# Side-chain recognition between a minibinder and a TetR family regulator

The target is a TetR family transcriptional regulator.

Target sequence: MKFVSRKQKAASKMDSMEQTLETTKQENVTRILDAAERLFKHYGYTKTNVADIARDLGMSPANIYRFFSSKADIHQALARRMLEASQAVALENARRPVSATERIRDHFLQQHRITVETFLHENKVHEMVVIAIEEQWGAVQDHIEKMRVIVAGLIREGIETGEFREQNPDVAAECCCSSMVVLCHPQIVAECLVENRHSTPADIVEFVLHALK

Starting binder sequence: MDEFDAVLELVKAGGDPDELAKFLLLLAAFTPNPYFLYGSYIAAYYIKKPKDPEKGIKVFEKFKKKYLEKKKKKS

The predicted pose of the binder on its target:
Amino acid sequence: MKFVSRKQKAASKMDSMEQTLETTKQENVTRILDAAERLFKHYGYTKTNVADIARDLGMSPANIYRFFSSKADIHQALARRMLEASQAVALENARRPVSATERIRDHFLQQHRITVETFLHENKVHEMVVIAIEEQWGAVQDHIEKMRVIVAGLIREGIETGEFREQNPDVAAECCCSSMVVLCHPQIVAECLVENRHSTPADIVEFVLHALK
Amino acid sequence: MDEFDAVLELVKAGGDPDELAKFLLLLAAFTPNPYFLYGSYIAAYYIKKPKDPEKGIKVFEKFKKKYLEKKKKKS
């Protein structure tokens, strides 16, 4: 039978309260970013104010400001979250226990589907993304390079297994990613891709995969 | 005259905003240069949607400057 001292019990309660407060802060941050994403996509970044976000959540603007100093700070955090989510999808796919060919195919089709789902239906989402690219160009460049490195790793694995011919995997990855711009460029997908095309997204991906062989 | 200057001259010459934006997107699809690619995306957005070609020019010039600064660091 163990005695728990008042000091150990008080310390354990303090640790539990600290964890609860951090979880509540993270939950409020997530709620604010979720509301901002909906409102920026629907009404546009310029036309959405902190007061609109607060009203959507049933919070005061002052309560929002406890978590974010400005609309620009909310937007910056949202943009980082969106880049990280896209990277997580790509990394999870890259870890799958299937061929390098299958993982490269699925990588580009997943990125195309995300682009279609994000940009096809709402003109106002482009404003949010354009501002993020303009204001956070360094983070966008890092994201582009990370995606190229993932594809280069998959190509390298395919070379090692004999799926692909001997070649420079960094160069081949750049060629693959550049060739896929037509499937993954937000405005091309939104305004140009669906018109008068004989090829499907899958046809284009198979063409690029064949070039690796 | 580099690829940025050629596009800037064309945008400044004017024309139909929708056709100019489509032309910029077409050119962007054939470049591995991400500064040109995303600079063109932003420029086409401002030319077409808010129909503010002056802002489109300013943003494209900003991306040209970022590219040239990167090239100088490599040399």

All structures and binding effects described here are computed by a model rather than measured.

## Binder positions facing target Q187, V130 and W137

Applied to the starting binder, which serves as the first reference, L25Y+F63Y is predicted to be detrimental to binding. In the reference, L25 on binder helix 2 rests against target Q187, and F63 on helix 4 lies against target I133 and W137. Both substitutions add bulk and a hydroxyl group. The variant cannot be placed reliably on the target, so its contacts are unknown, and this comparison does not separate the two effects.

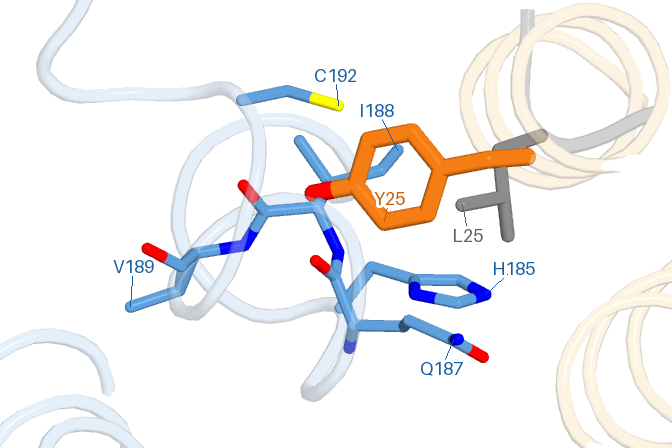
L25Y, overlaid on the reference pose near target H185, Q187 and I188, with the old side chain in gray, the new one in orange and target residues in blue. Each close-up shows one of several predicted models, with close polar atoms joined by dashes; a bond that most other predictions lack is treated as absent in the text.

Checked in silico, Y45R looks like a downgrade. Y45, on binder helix 3, lies across target H126, E127 and V130. Arginine might in principle pair with E127, but the variant has no dependable bound arrangement. A broad aromatic face probably suits this patch better than a flexible, charged chain.

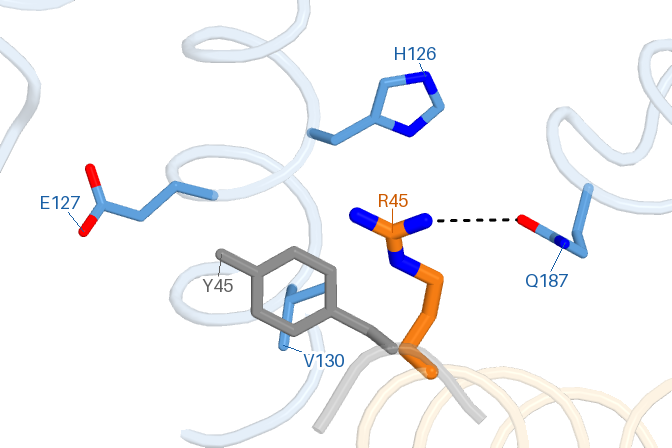
Y45R beside target H126, E127 and V130.

When F63Y is made alone, the predicted outcome is a decline in binding. The model no longer settles on a position for the binder, although only a hydroxyl has been added to the ring that meets target I133 and W137. A plausible reason is the cost of crowding or burying a polar group against these nonpolar side chains. The starting design remains the reference.

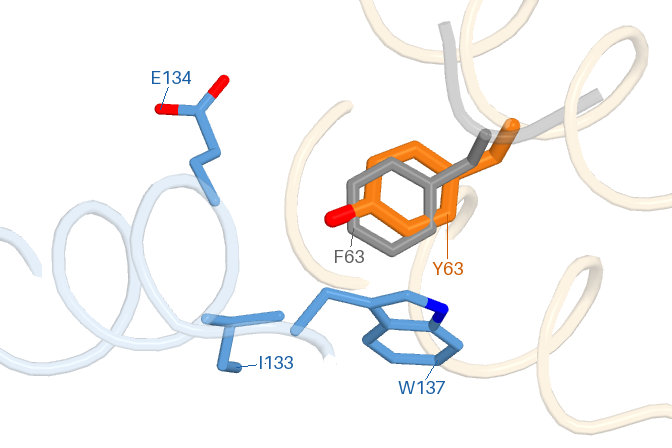
F63Y beside target I133, E134 and W137.

On binder helix 3, I42V is predicted to be beneficial for binding. Valine touches the same target residues as isoleucine, V130, I133 and E134, and binder Y35 now rests against target Q141, already its hydrogen-bond partner. Removing one carbon while keeping a branched, nonpolar shape may let the helix sit more closely. This variant becomes the reference.

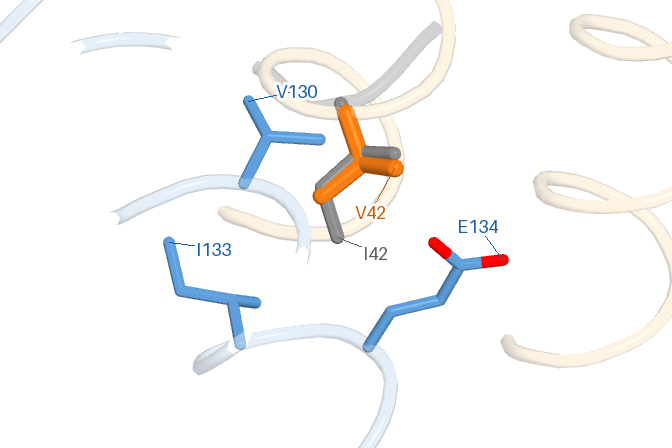
I42V with target V130, I133 and E134.

## Binder helices 2 and 3, from target W137 to Q187

Evaluated in silico, V7A+T31S+P34I looks like an upgrade. Binder position 7, in helix 1, and position 31, in a loop, make no persistent contact with the target before or after. On helix 3, however, P34 only grazes target W137 and I144, whereas I34 packs against both. This added hydrophobic contact is the most visible explanation, though none of the substitutions is tested alone. All three are carried forward.

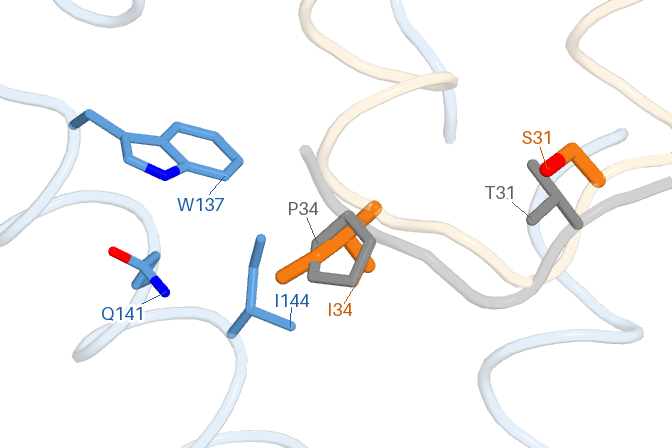
P34I and T31S, shown with target W137, Q141 and I144.

The binder next receives I34P+Y41F, and the computed result is weaker binding. Proline again makes only glancing contact with target W137 and I144. In the reference, binder Y41 on helix 3 forms a hydrogen bond to target H126 and nestles among V129, V130, I133, H185, P186 and Q187. F41 lacks the hydroxyl and meets target I188 instead, while binder L37 loses touch with target H185. The hydroxyl may hold the ring in its site, but either substitution could account for the decline, and neither is kept.

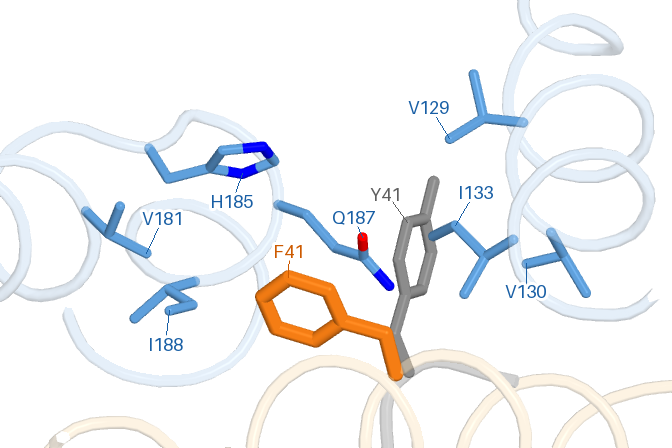
Y41F among target V129, V130, I133, H185, Q187 and I188.

Applied to binder helix 2, L25H is predicted to benefit binding. Histidine lies against target Q187 just as leucine does, so the contacts do not explain the gain. A compact polar ring may be a better neighbour for the glutamine amide. The larger tyrosine appeared here only alongside F63Y, which prevents a fair comparison. H25 joins the reference.

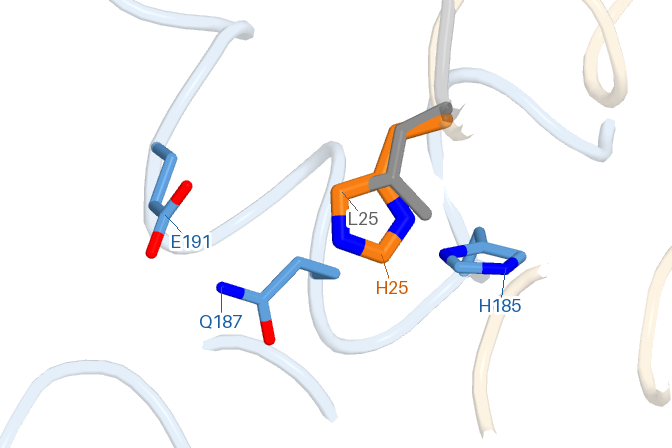
L25H near target H185, Q187 and E191.

In the model, H25L+Y41F looks like a step down. The restored leucine lies against target E191 and C192 rather than Q187. F41 touches target Q187 and I188, giving up the hydrogen bond to H126 and most of the tyrosine's packing. Elsewhere, binder A29 gains target V182, while binder L37 and V42 lose target V181 and E134, respectively. These scattered changes suggest that the binder shifts. Because H25L undoes a favorable substitution, the decline cannot be assigned to Y41F alone. The reference stands.

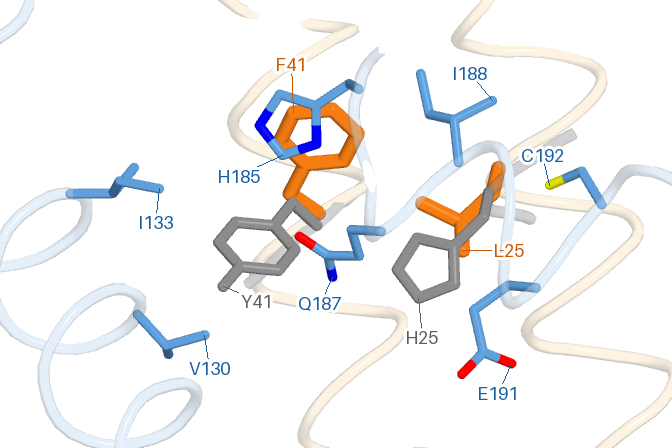
Y41F and H25L with target V130, I133, Q187, I188, E191 and C192.

## The aromatic face of binder helices 3 and 4

With Y35I+L37V+Y45L, all on binder helix 3, the predicted outcome is a steep decline in binding. In the reference, Y35 lies against target W137 and hydrogen-bonds to Q141, L37 meets target V181 and H185, and Y45 covers target H126, E127 and V130. No reliable complex emerges for the variant. Each replacement is nonpolar but smaller, which suggests that hydrophobicity cannot stand in for shape, reach and hydrogen bonding. The variant is set aside.

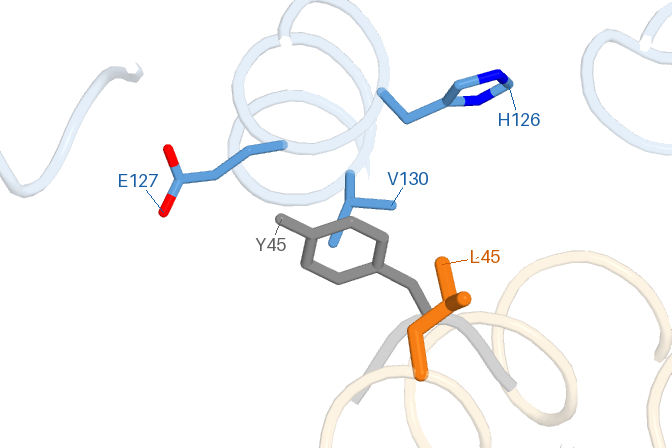
Y45L, overlaid on the reference pose beside target H126, E127 and V130.

Y46I+K48L+F63Y is predicted to be strongly detrimental to binding. On helix 3 of the reference, Y46 touches target V130 and hydrogen-bonds to E134, and K48 forms a salt bridge with target E191. Isoleucine and leucine can make neither polar interaction, and F63Y, beside target I133 and W137, is already unfavorable alone. The variant's placement is uncertain, as is each substitution's share of the loss. None is retained.

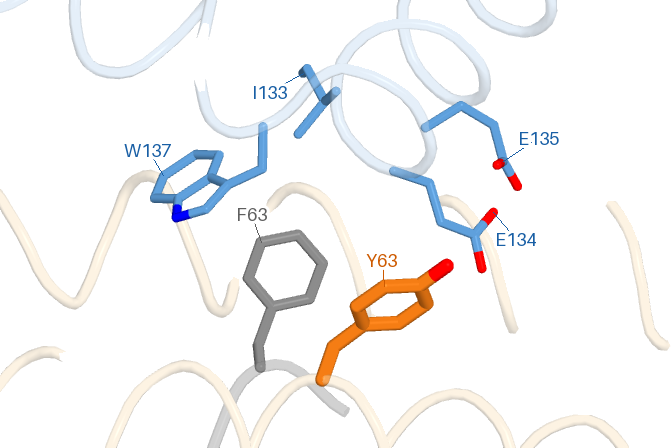
F63Y, overlaid on the reference pose near target I133, E134, E135 and W137.

## Around target I188 and the glutamates

Checked computationally, A29M looks like a wash. A29, on binder helix 2, only brushes target V181 and I188. The longer methionine makes fuller contact with I188, and a salt bridge appears between binder K62 and target E134. These additions bring no clear predicted benefit, perhaps because restraining flexible side chains offsets the gain. The reference keeps alanine.

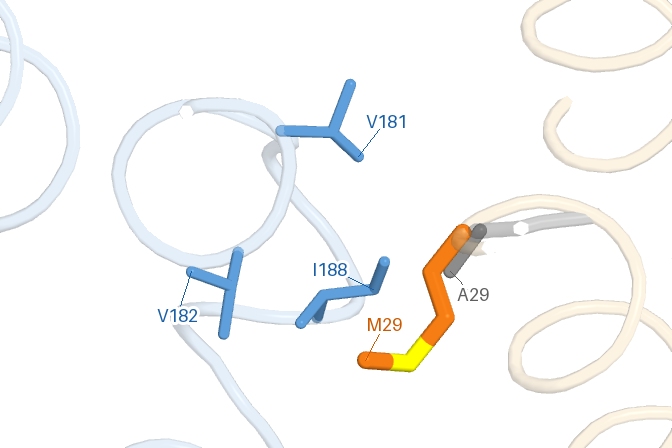
A29M with target V181, V182 and I188.

The binder is changed by L26R+A29M+K55R+K66L, and the expected outcome for binding is an improvement. On helix 2, L26 scarcely reaches target C192, whereas R26 forms salt bridges with target E191 and E195. On helix 4, K55 has no lasting partner, whereas R55 pairs with target E134. Binder M29 meets target V182 and I188, and L66 rests on target W137 as the lysine did. Binder Y35 gains packing against target Q141, while Y41 loses target V129.

Since A29M alone is about neutral, the new charge pairs are an attractive explanation, although L66 or a combined effect may also contribute. All four substitutions enter the reference.

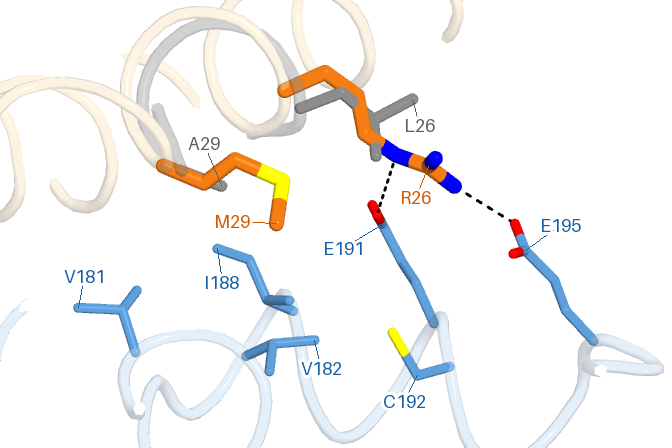
A29M and L26R with target V182, I188, E191, C192 and E195.

Applied to binder helix 3, Y46F+K49V is predicted to strengthen binding. F46 keeps the contact with target V130 but gives up the hydrogen bond to E134. K49 sits close to the like-charged target K124, whereas V49 is uncharged and has no consistent target contact. Binder K62 comes to rest against target E134, while binder M29 and Y35 lose their packing against target V182 and Q141, respectively. Relief of charge repulsion may explain the gain, and the hydroxyl at position 46 appears dispensable in this setting. Both substitutions are carried forward.

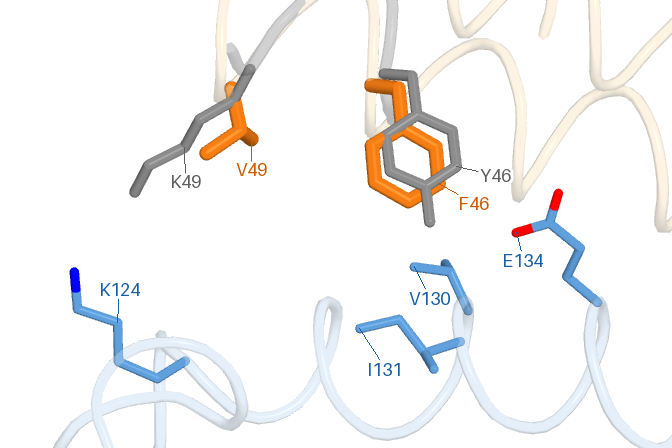
Y46F and K49V near target K124, V130, I131 and E134.

## The surfaces around target H126 and W137

Assessed in silico, M29A+Y35E+Y41F looks like a major downgrade. Alanine no longer reaches target I188. E35 still touches target W137, but loses the hydrogen bond to Q141 and offers a charged chain in place of an aromatic ring. F41 retains only target H185 and Q187, losing H126, V130, I133 and P186. Several parts of the interface thin out together, so no single cause can be named. The reference is unchanged.

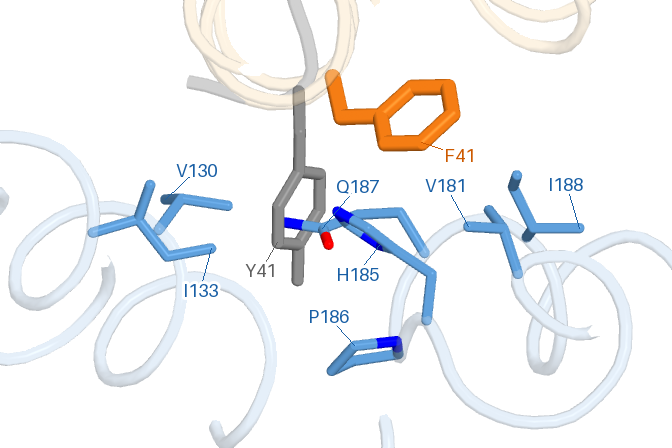
Y41F with target V130, I133, H185, P186 and Q187.

When I34D+Y41F+V42I is introduced, modelled binding falls sharply. Aspartate brings a charge to where binder I34 meets target W137, and phenylalanine removes the hydroxyl that bonds to target H126. Isoleucine restores the larger, previously less favored side chain beside target V130, I133 and E134. Each is a plausible liability, but the variant yields no trustworthy complex in which to examine them. It is not kept.

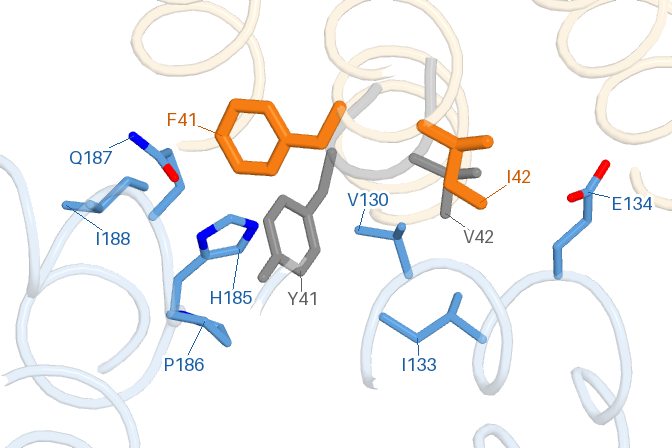
Y41F and V42I, overlaid on the reference pose with target V130, I133, E134, H185 and Q187.

R26P+I34K+R55K+F63I is predicted to be highly detrimental to binding. In the reference, R26 and R55 pair with target E195 and E134, respectively, I34 touches target W137, and F63 meets target E134 and W137. Proline removes a charge and may distort helix 2, while K55 keeps its charge with less reach. K34 and I63 replace a branched nonpolar group and an aromatic ring beside the tryptophan. The bound arrangement is unresolved, so these explanations remain inferences, and the reference stays.

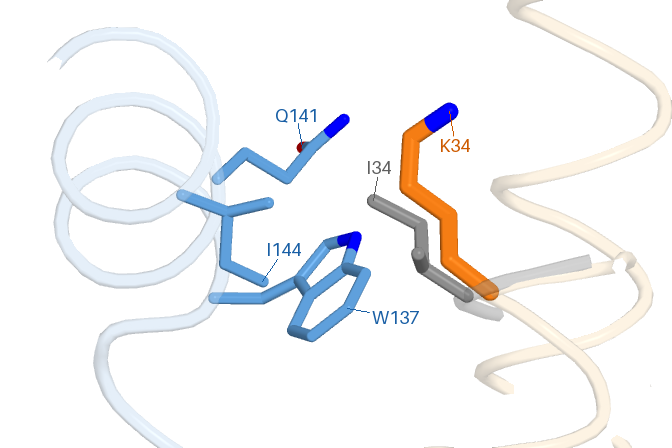
I34K, overlaid on the reference pose near target W137, Q141 and I144.

## The interface as a whole

The best design carries V7A+L25H+L26R+A29M+T31S+P34I+I42V+Y46F+K49V+K55R+K66L. Its interface is modelled with confidence, and its predicted binding is far better than that of the starting design.

Final binder sequence: MDEFDAALELVKAGGDPDELAKFLHRLAMFSPNIYFLYGSYVAAYFIKVPKDPERGIKVFEKFKKLYLEKKKKKS

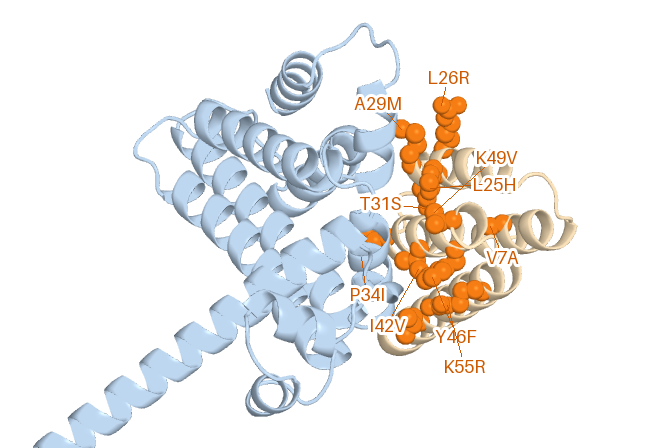
The whole final complex, with the target in pale blue, the binder in pale orange and side chains that differ from the start as orange spheres.

The predictions favor an interface carried by binder helix 3. Y41 bonds to target H126 and spans the surface from V130 to Q187, Y45 covers target H126, E127 and V130, and Y35 combines packing on target W137 with a bond to Q141. Binder L37 meets target V181 and H185, while Y38, never varied, lies against target I133, W137 and I144. Valine is preferred to isoleucine at position 42, and phenylalanine serves at 46. Around target W137, the favored design presents nonpolar I34, F63 and L66.

At the margins, the predictions favor histidine at binder position 25, which in the final model touches target Q187 and hydrogen-bonds to E191. They also favor arginines at 26 and 55, opposite target E195 and E134, and an uncharged residue at 49, near target K124, although these three preferences rest on combined substitutions.

The clearest substitutions to avoid are Y45R and F63Y, each predicted to weaken binding alone. Y41F is never isolated, but every variant containing it fares worse. More tentatively, the predictions also disfavor charges at binder positions 34 and 35, proline at 26 or 34, and shrinking several helix 3 contact residues at once.